Designing a minibinder against the transcription repressor NadR

A histidine on a strand, with phenylalanine, methionine and leucine side chains nearby, marks this site on NadR, a transcription repressor from Staphylococcaceae. Facing it is a helical minibinder of 65 residues. Every structure and binding verdict here comes from computation, and none is measured.

Target sequence: MSQADERREEIVELLKMTSEPIKGSELSQRFGVSRQIIVKDISHLKTKDYAINSTSKGYFLDIEPQGKAHKRLIMCQHDFDEMEKELSIIVENGAMVDDVSVEHPVYGNIRAELMIETQEDITTFIEEMTKFKGTMLAKLTDGFHLHTISADTEKILENAIADLEQQGFIANTEEIVE

Starting binder: GPDDFDFDEEFEEFLDAAQEFMDDGDFSAAIVMAIYFLQNYGDEFDEEQEEEFFDVLQEIQDYMN

Predicted structure:
Amino acid sequence: MSQADERREEIVELLKMTSEPIKGSELSQRFGVSRQIIVKDISHLKTKDYAINSTSKGYFLDIEPQGKAHKRLIMCQHDFDEMEKELSIIVENGAMVDDVSVEHPVYGNIRAELMIETQEDITTFIEEMTKFKGTMLAKLTDGFHLHTISADTEKILENAIADLEQQGFIANTEEIVE
Amino acid sequence: GPDDFDFDEEFEEFLDAAQEFMDDGDFSAAIVMAIYFLQNYGDEFDEEQEEEFFDVLQEIQDYMN
Repeated sequence: MSQADERREEIVELLKMTSEPIKGSELSQRFGVSRQIIVKDISHLKTKDYAINSTSKGYFLDIEPQGKAHKRLIMCQHDFDEMEKELSIIVENGAMVDDVSVEHPVYGNIRAELMIETQEDITTFIEEMTKFKGTMLAKLTDGFHLHTISADTEKILENAIADLEQQGFIANTEEIVE
Repeated sequence: GPDDFDFDEEFEEFLDAAQEFMDDGDFSAAIVMAIYFLQNYGDEFDEEQEEEFFDVLQEIQDYMN
């Protein structure tokens, strides 16, 4: 990763951390580069689909629901009724659950987008999952599935995975036949 | 009675639940249920049930797009 790539990542993190615009001169001073370099950095970030607004008061990022910059694919295994606990561990560490999927040998990848980031999101999703009152859901056990989880830092992902592993939610990949 | 398992009834219950989720717009919930159902009962499908199961999944995914 180049110094410019590292600087651009830091610019995004700064814009995410504040609700107020940041002036280009402030970024120039902070990173020790010319204003012209900051302008090029912002232009580059806009080509990467960051919703950065350039105004007379500075730069700001429109915050909208979308996956975070750092991602990890994890394989989980647990009973259906343990789903809320699994999701809570991930969210309490500061990570987002982007999706759930399973790979089927004939039909391919079966995937649902979740974008679960808060406890409120979890509560809503679990209420949706449990509104059907038939006995079928109560019988579902022991599912292997994949999650894409995302976070603002790799450390958050590392911590979430460690907690999931400690509580027995991570599938033992050595027991899974490809 | 003991051993009251009837897969045809379980499959119909899945179809009913999937329809309820779709009617309410809870498409992600429907897919998650389908994933667990497939992993618990995938070996029980006859050919027609397997085709119908994956047709339902396709329908749910079409609504999500």

Each candidate is made from the best design so far, called the template, and is compared with it. Mutations always belong to the binder.

1. Does predicted binding rise after E10D? No, it stays about flat. In the binder's first helix, E10 forms a salt bridge with the target's K139, and the shorter aspartate forms it too. Either acid appears able to reach the lysine, so length matters little here. The starting design remains the template.

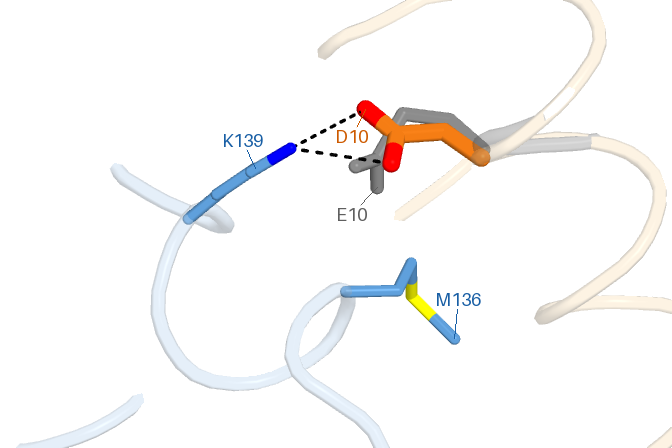
E10D is shown near target M136 and K139, with the old side chain in gray, the new one in orange and target residues in blue. Only one of the repeated predictions is pictured each time, with dashes for its possible hydrogen bonds; the discussion ignores those that don't recur across predictions.

2. With D26L, would the binder be expected to hold the target more firmly? No, about as firmly as before. The binder's loop residue D26 pairs with target K131 but also lies against the like-charged E128. Leucine still touches E128, with neither the repulsion nor the salt bridge, so the two changes may cancel. Some first-helix packing against target M136 and K131 also goes. The mutation is not kept.

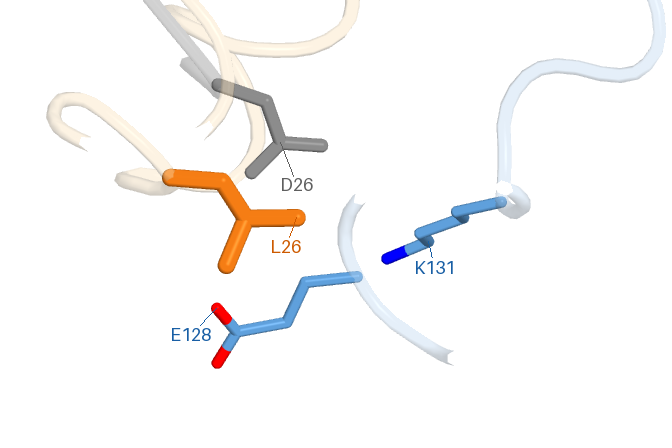
D26L is shown beside target E128 and K131.

3. True or false: N40F would cost the binder some predicted binding? True, binding is lost. N40, in the binder's second helix, rests against target L140 and hydrogen bonds to the backbone and side chain of T141. Phenylalanine touches target D79, F80 and L140 but cannot make those bonds. The binder also shifts, breaking the salt bridge from its E10 to target K139. The added nonpolar surface seems a poor exchange for the polar contacts, and N40 stays.

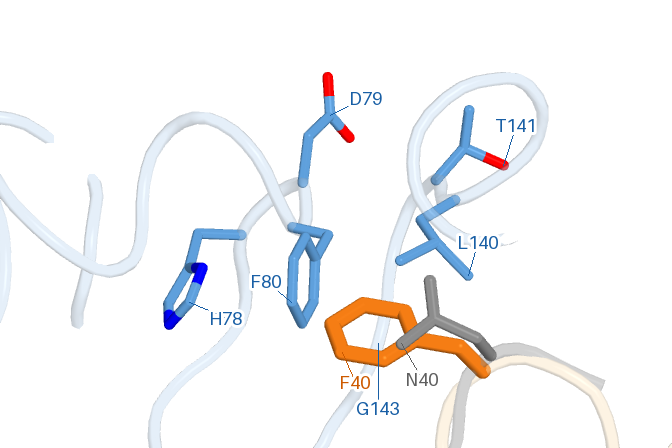
N40F is shown among target D79, F80, L140 and T141, with the old binder laid onto the new pose.

4. Is A17I+Q39M predicted to help or harm binding? It harms it. In the binder's first helix, isoleucine meets target F132 just as alanine does. In the second, Q39 lies against target F144, whereas methionine contacts V102 and H145. The pose moves, and binder F21 loses touch with target M129. Leaving F144 may contribute, but this pair cannot show which mutation is responsible. Neither is carried forward.

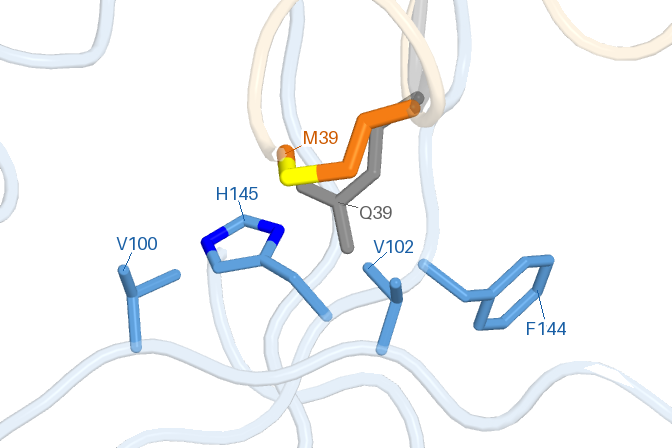
Q39M is shown with target V100, V102, F144 and H145, with the old binder overlaid on the new pose.

5. What is the computed verdict on Y36W? Favorable, with stronger predicted binding. Y36, in the binder's second helix, hydrogen bonds to target H78 and sits among F80, M83, L140 and G143. Tryptophan gives up that bond, keeps those neighbors and also presses against target H78, D79 and H145. Its larger ring system probably fills this pocket more completely. The candidate becomes the template.

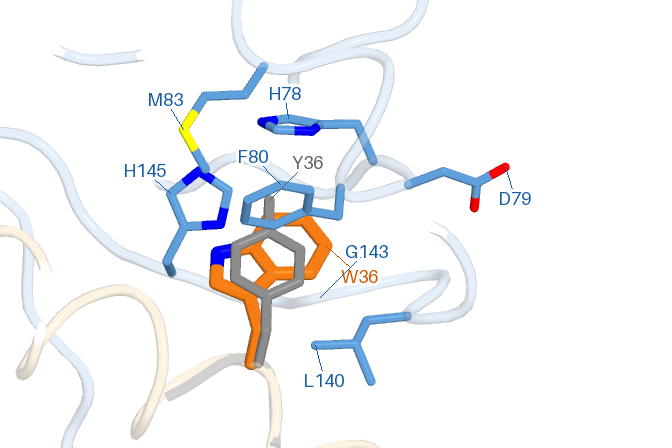
Y36W is shown among target H78, F80, M83, L140 and H145, with the old binder laid onto the new pose.

6. Does modelled binding rise after E10R? No, it falls. The binder's E10 pairs with target K139, while arginine puts a positive charge against that same lysine. Binder M64 also loses contact with target A112. Since aspartate is tolerated here and arginine is not, charge is the likely explanation. The template keeps E10.

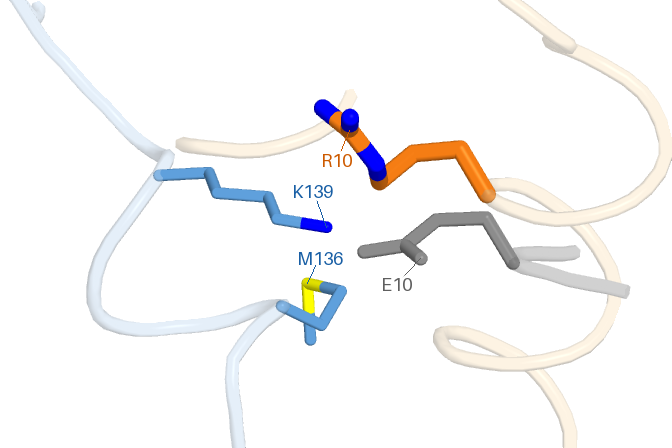
E10R is shown next to target M136 and K139.

7. Would E20D+E50R give the binder a firmer predicted hold? Yes, a firmer one. In the binder's first helix, aspartate keeps the contact that E20 makes with target F132. In the third, E50 only grazes target Y107, whereas R50 makes a backbone hydrogen bond to it. Binder L38 and F53 also settle against Y107, and binder I31 against target I110, although binder F54 leaves target H104. A closer fit around Y107 may explain the gain, but neither mutation is tested alone. Both enter the template.

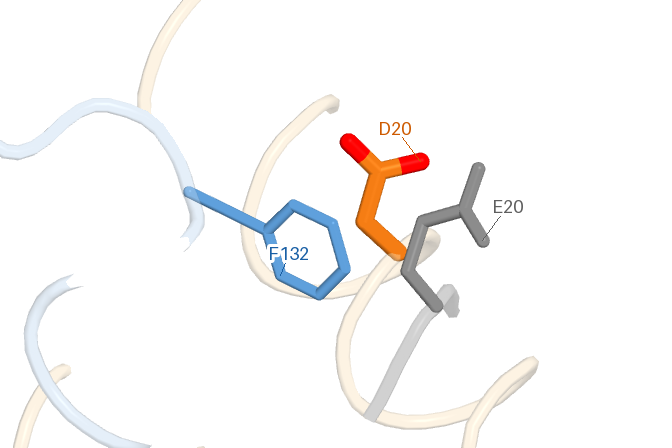
E20D is shown beside target F132.

8. True or false: W36Y would cost the binder some modelled binding? True, it would. Restoring tyrosine brings back its hydrogen bond to target H78 and retains most of the pocket contacts, but the ring no longer lies against H78 or D79. This agrees with the earlier swap and suggests that broad ring contact is worth more here than the hydroxyl's bond. W36 stays.

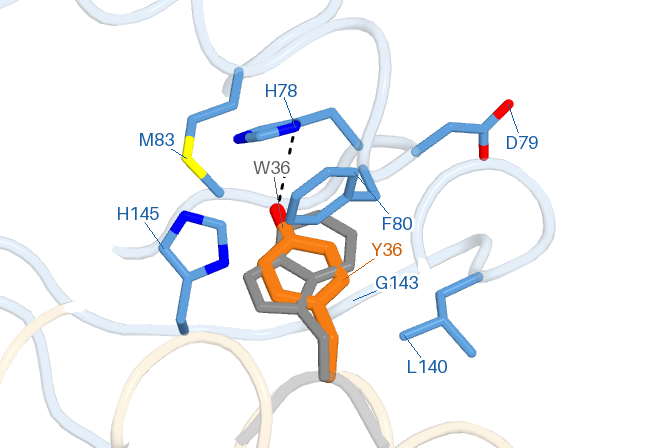
W36Y is shown among target H78, D79, F80, M83 and H145.

9. Does D26Y+F27Y help or harm predicted binding? It harms it. In the binder's loop, tyrosine lies against target E128, K131 and F132 but forfeits the aspartate's salt bridge to K131. In the second helix, F27 touches target V39, while Y27 finds no lasting partner. Binder I31 also slips off target I110. Because D26L loses the same bridge without penalty on an earlier template, suspicion falls on the new hydroxyl at position 27, though the bulk of Y26 could also matter. Both mutations are dropped.

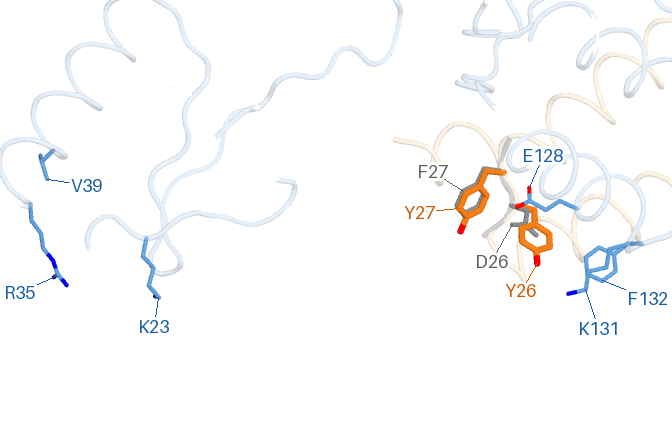
D26Y+F27Y is shown with target V39, E128, K131 and F132.

10. How does D24E fare in predicted binding? Indifferently, with no real change. D24, in the binder's first helix, forms a salt bridge with target K131 and touches F132. Glutamate preserves these contacts and adds a backbone hydrogen bond to target R35, while binder Q61 gains one to the backbone of target N109. The contacts do not explain why the additions bring no benefit. D24 remains.

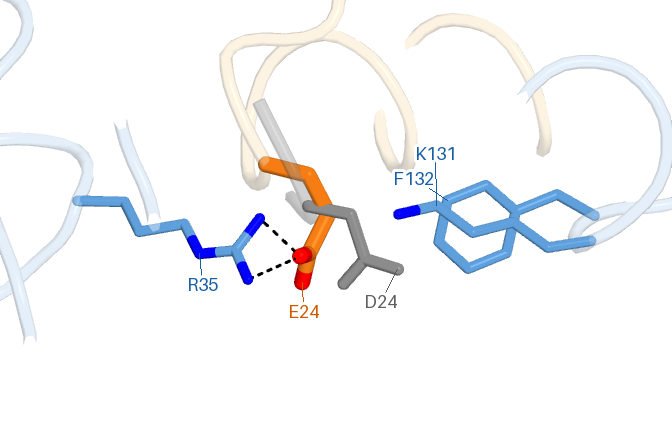
D24E is shown near target R35, K131 and F132.

11. Is binding expected to rise after A29L? No, it stays about level. A29, in the binder's second helix, touches target M129, and leucine extends to F125 and E128 as well. There is evidently room for a larger side chain, but nonpolar bulk alone seems to earn little beside a charged glutamate. The template is unchanged.

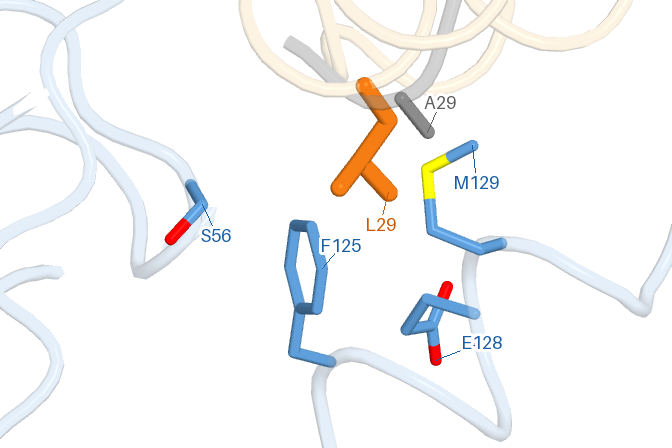
A29L is shown with target S56, F125, E128 and M129.

12. With A29H, would the modelled binder grip the target more firmly? Yes, more firmly. Where alanine meets only target M129, histidine also reaches S56, F125 and E128, and it hydrogen bonds to E128. Elsewhere, binder Q39 gains a hydrogen bond to the backbone of target F144, and binder I31 meets target R111. The comparison with leucine suggests that this space rewards a side chain that both fills it and offers a polar partner. A29H joins the template.

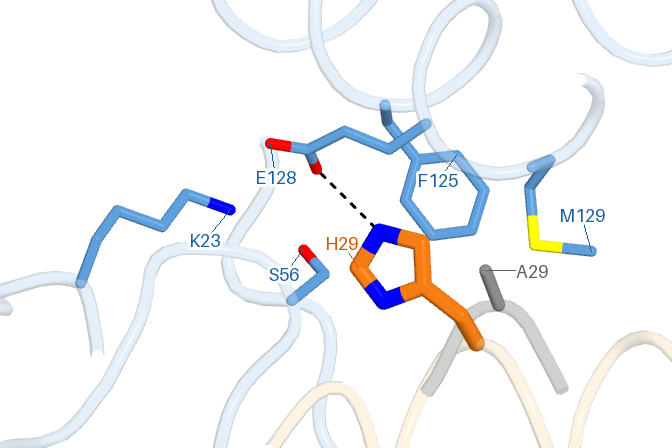
A29H is shown among target S56, F125, E128 and M129.

13. True or false: Q39A would cost the binder some computed binding? True, and the loss is large. Q39, in the binder's second helix, lies against target G143 and F144 and hydrogen bonds to the F144 backbone. Alanine reaches only G143. The salt bridge from binder D24 to target R35 also disappears, along with some packing against target K133 and S56. Glutamine's reach and amide group probably help anchor the helix, which fits the earlier setback involving Q39M. Q39 stays.

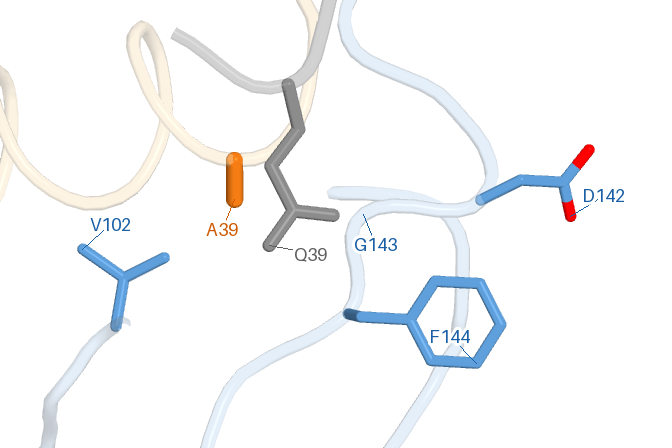
Q39A is shown near target V102, D142, G143 and F144.

14. Is D16E expected to help or harm binding? Neither, really. D16, in the binder's first helix, scarcely reaches target K133, while the longer glutamate rests against it and forms a salt bridge. Binder D23 also gains a hydrogen bond to target Q36. Such polar pairs may add little when water competes for the same groups. The mutation is not kept.

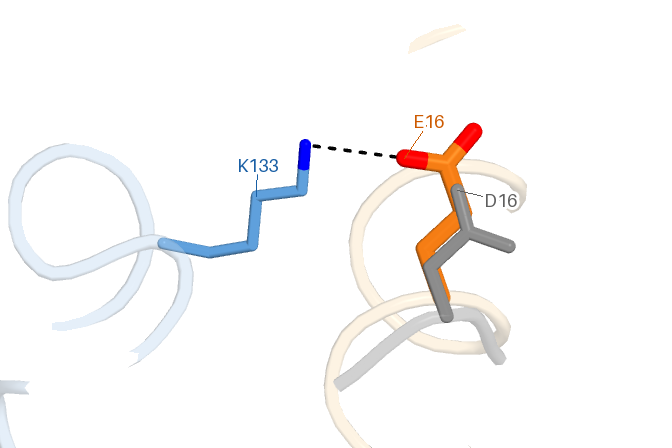
D16E is shown beside target K133.

15. What is the predicted binding verdict on N40T? Indifferent, with no real change. Like the binder's asparagine, threonine touches target L140 and hydrogen bonds to the T141 backbone, although it loses the bond to that residue's side chain. Set beside N40F, this suggests that a compact residue bonding to the backbone is enough. The template keeps N40.

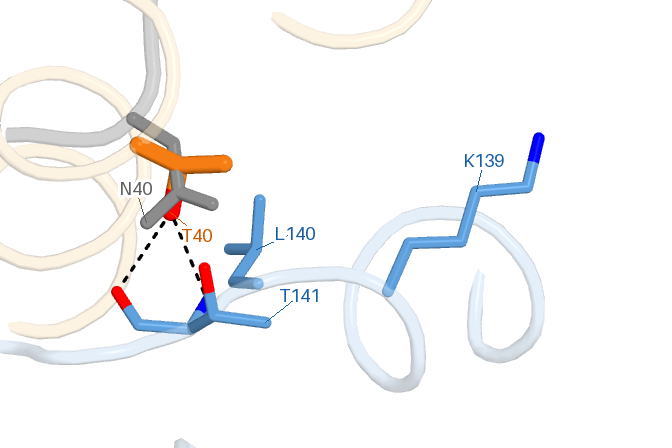
N40T is shown with target K139, L140 and T141.

The best design overall is candidate 12, which carries E20D+A29H+Y36W+E50R. Its predicted binding is far better than that of the starting design, and its interface is modelled with confidence.

Final binder: GPDDFDFDEEFEEFLDAAQDFMDDGDFSHAIVMAIWFLQNYGDEFDEEQREEFFDVLQEIQDYMN

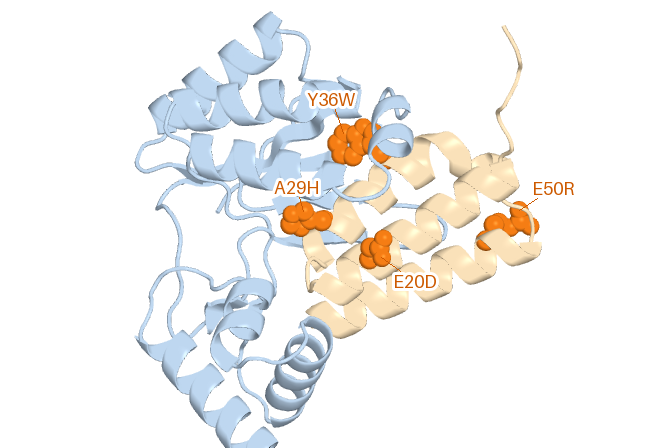
The final complex is shown with the target in pale blue, the binder in pale orange and the side chains of E20D+A29H+Y36W+E50R as orange spheres.

The predictions favor an interface carried by the binder's second helix. Position 36 does better with tryptophan than tyrosine in the pocket lined by target H78, F80, M83, L140 and H145. Position 29 favors histidine, which combines packing with a hydrogen bond to target E128. Position 39 favors glutamine reaching the backbone of target F144, and position 40 a small polar residue bonding to the backbone of target T141. Binder V32, M33 and I35 supply nonpolar packing between these points, though no mutation tests them.

On the flanks, the models favor an acid of either length at binder position 10, opposite target K139. They also favor binder D20 and R50 as a pair. The R50 hydrogen bond is absent from the final model, while the packing of binder L38 and F53 against target Y107 persists.

The changes to avoid, on these predictions, are a positive charge at position 10, a bulky aromatic at 40 and especially a cut back to alanine at 39, along with the pairs A17I+Q39M and D26Y+F27Y. Lengthening the acids at 16 and 24 adds contacts without improving predicted binding. This target appears to want a well-filled pocket, flanked by polar side chains that can reach their hydrogen bond partners.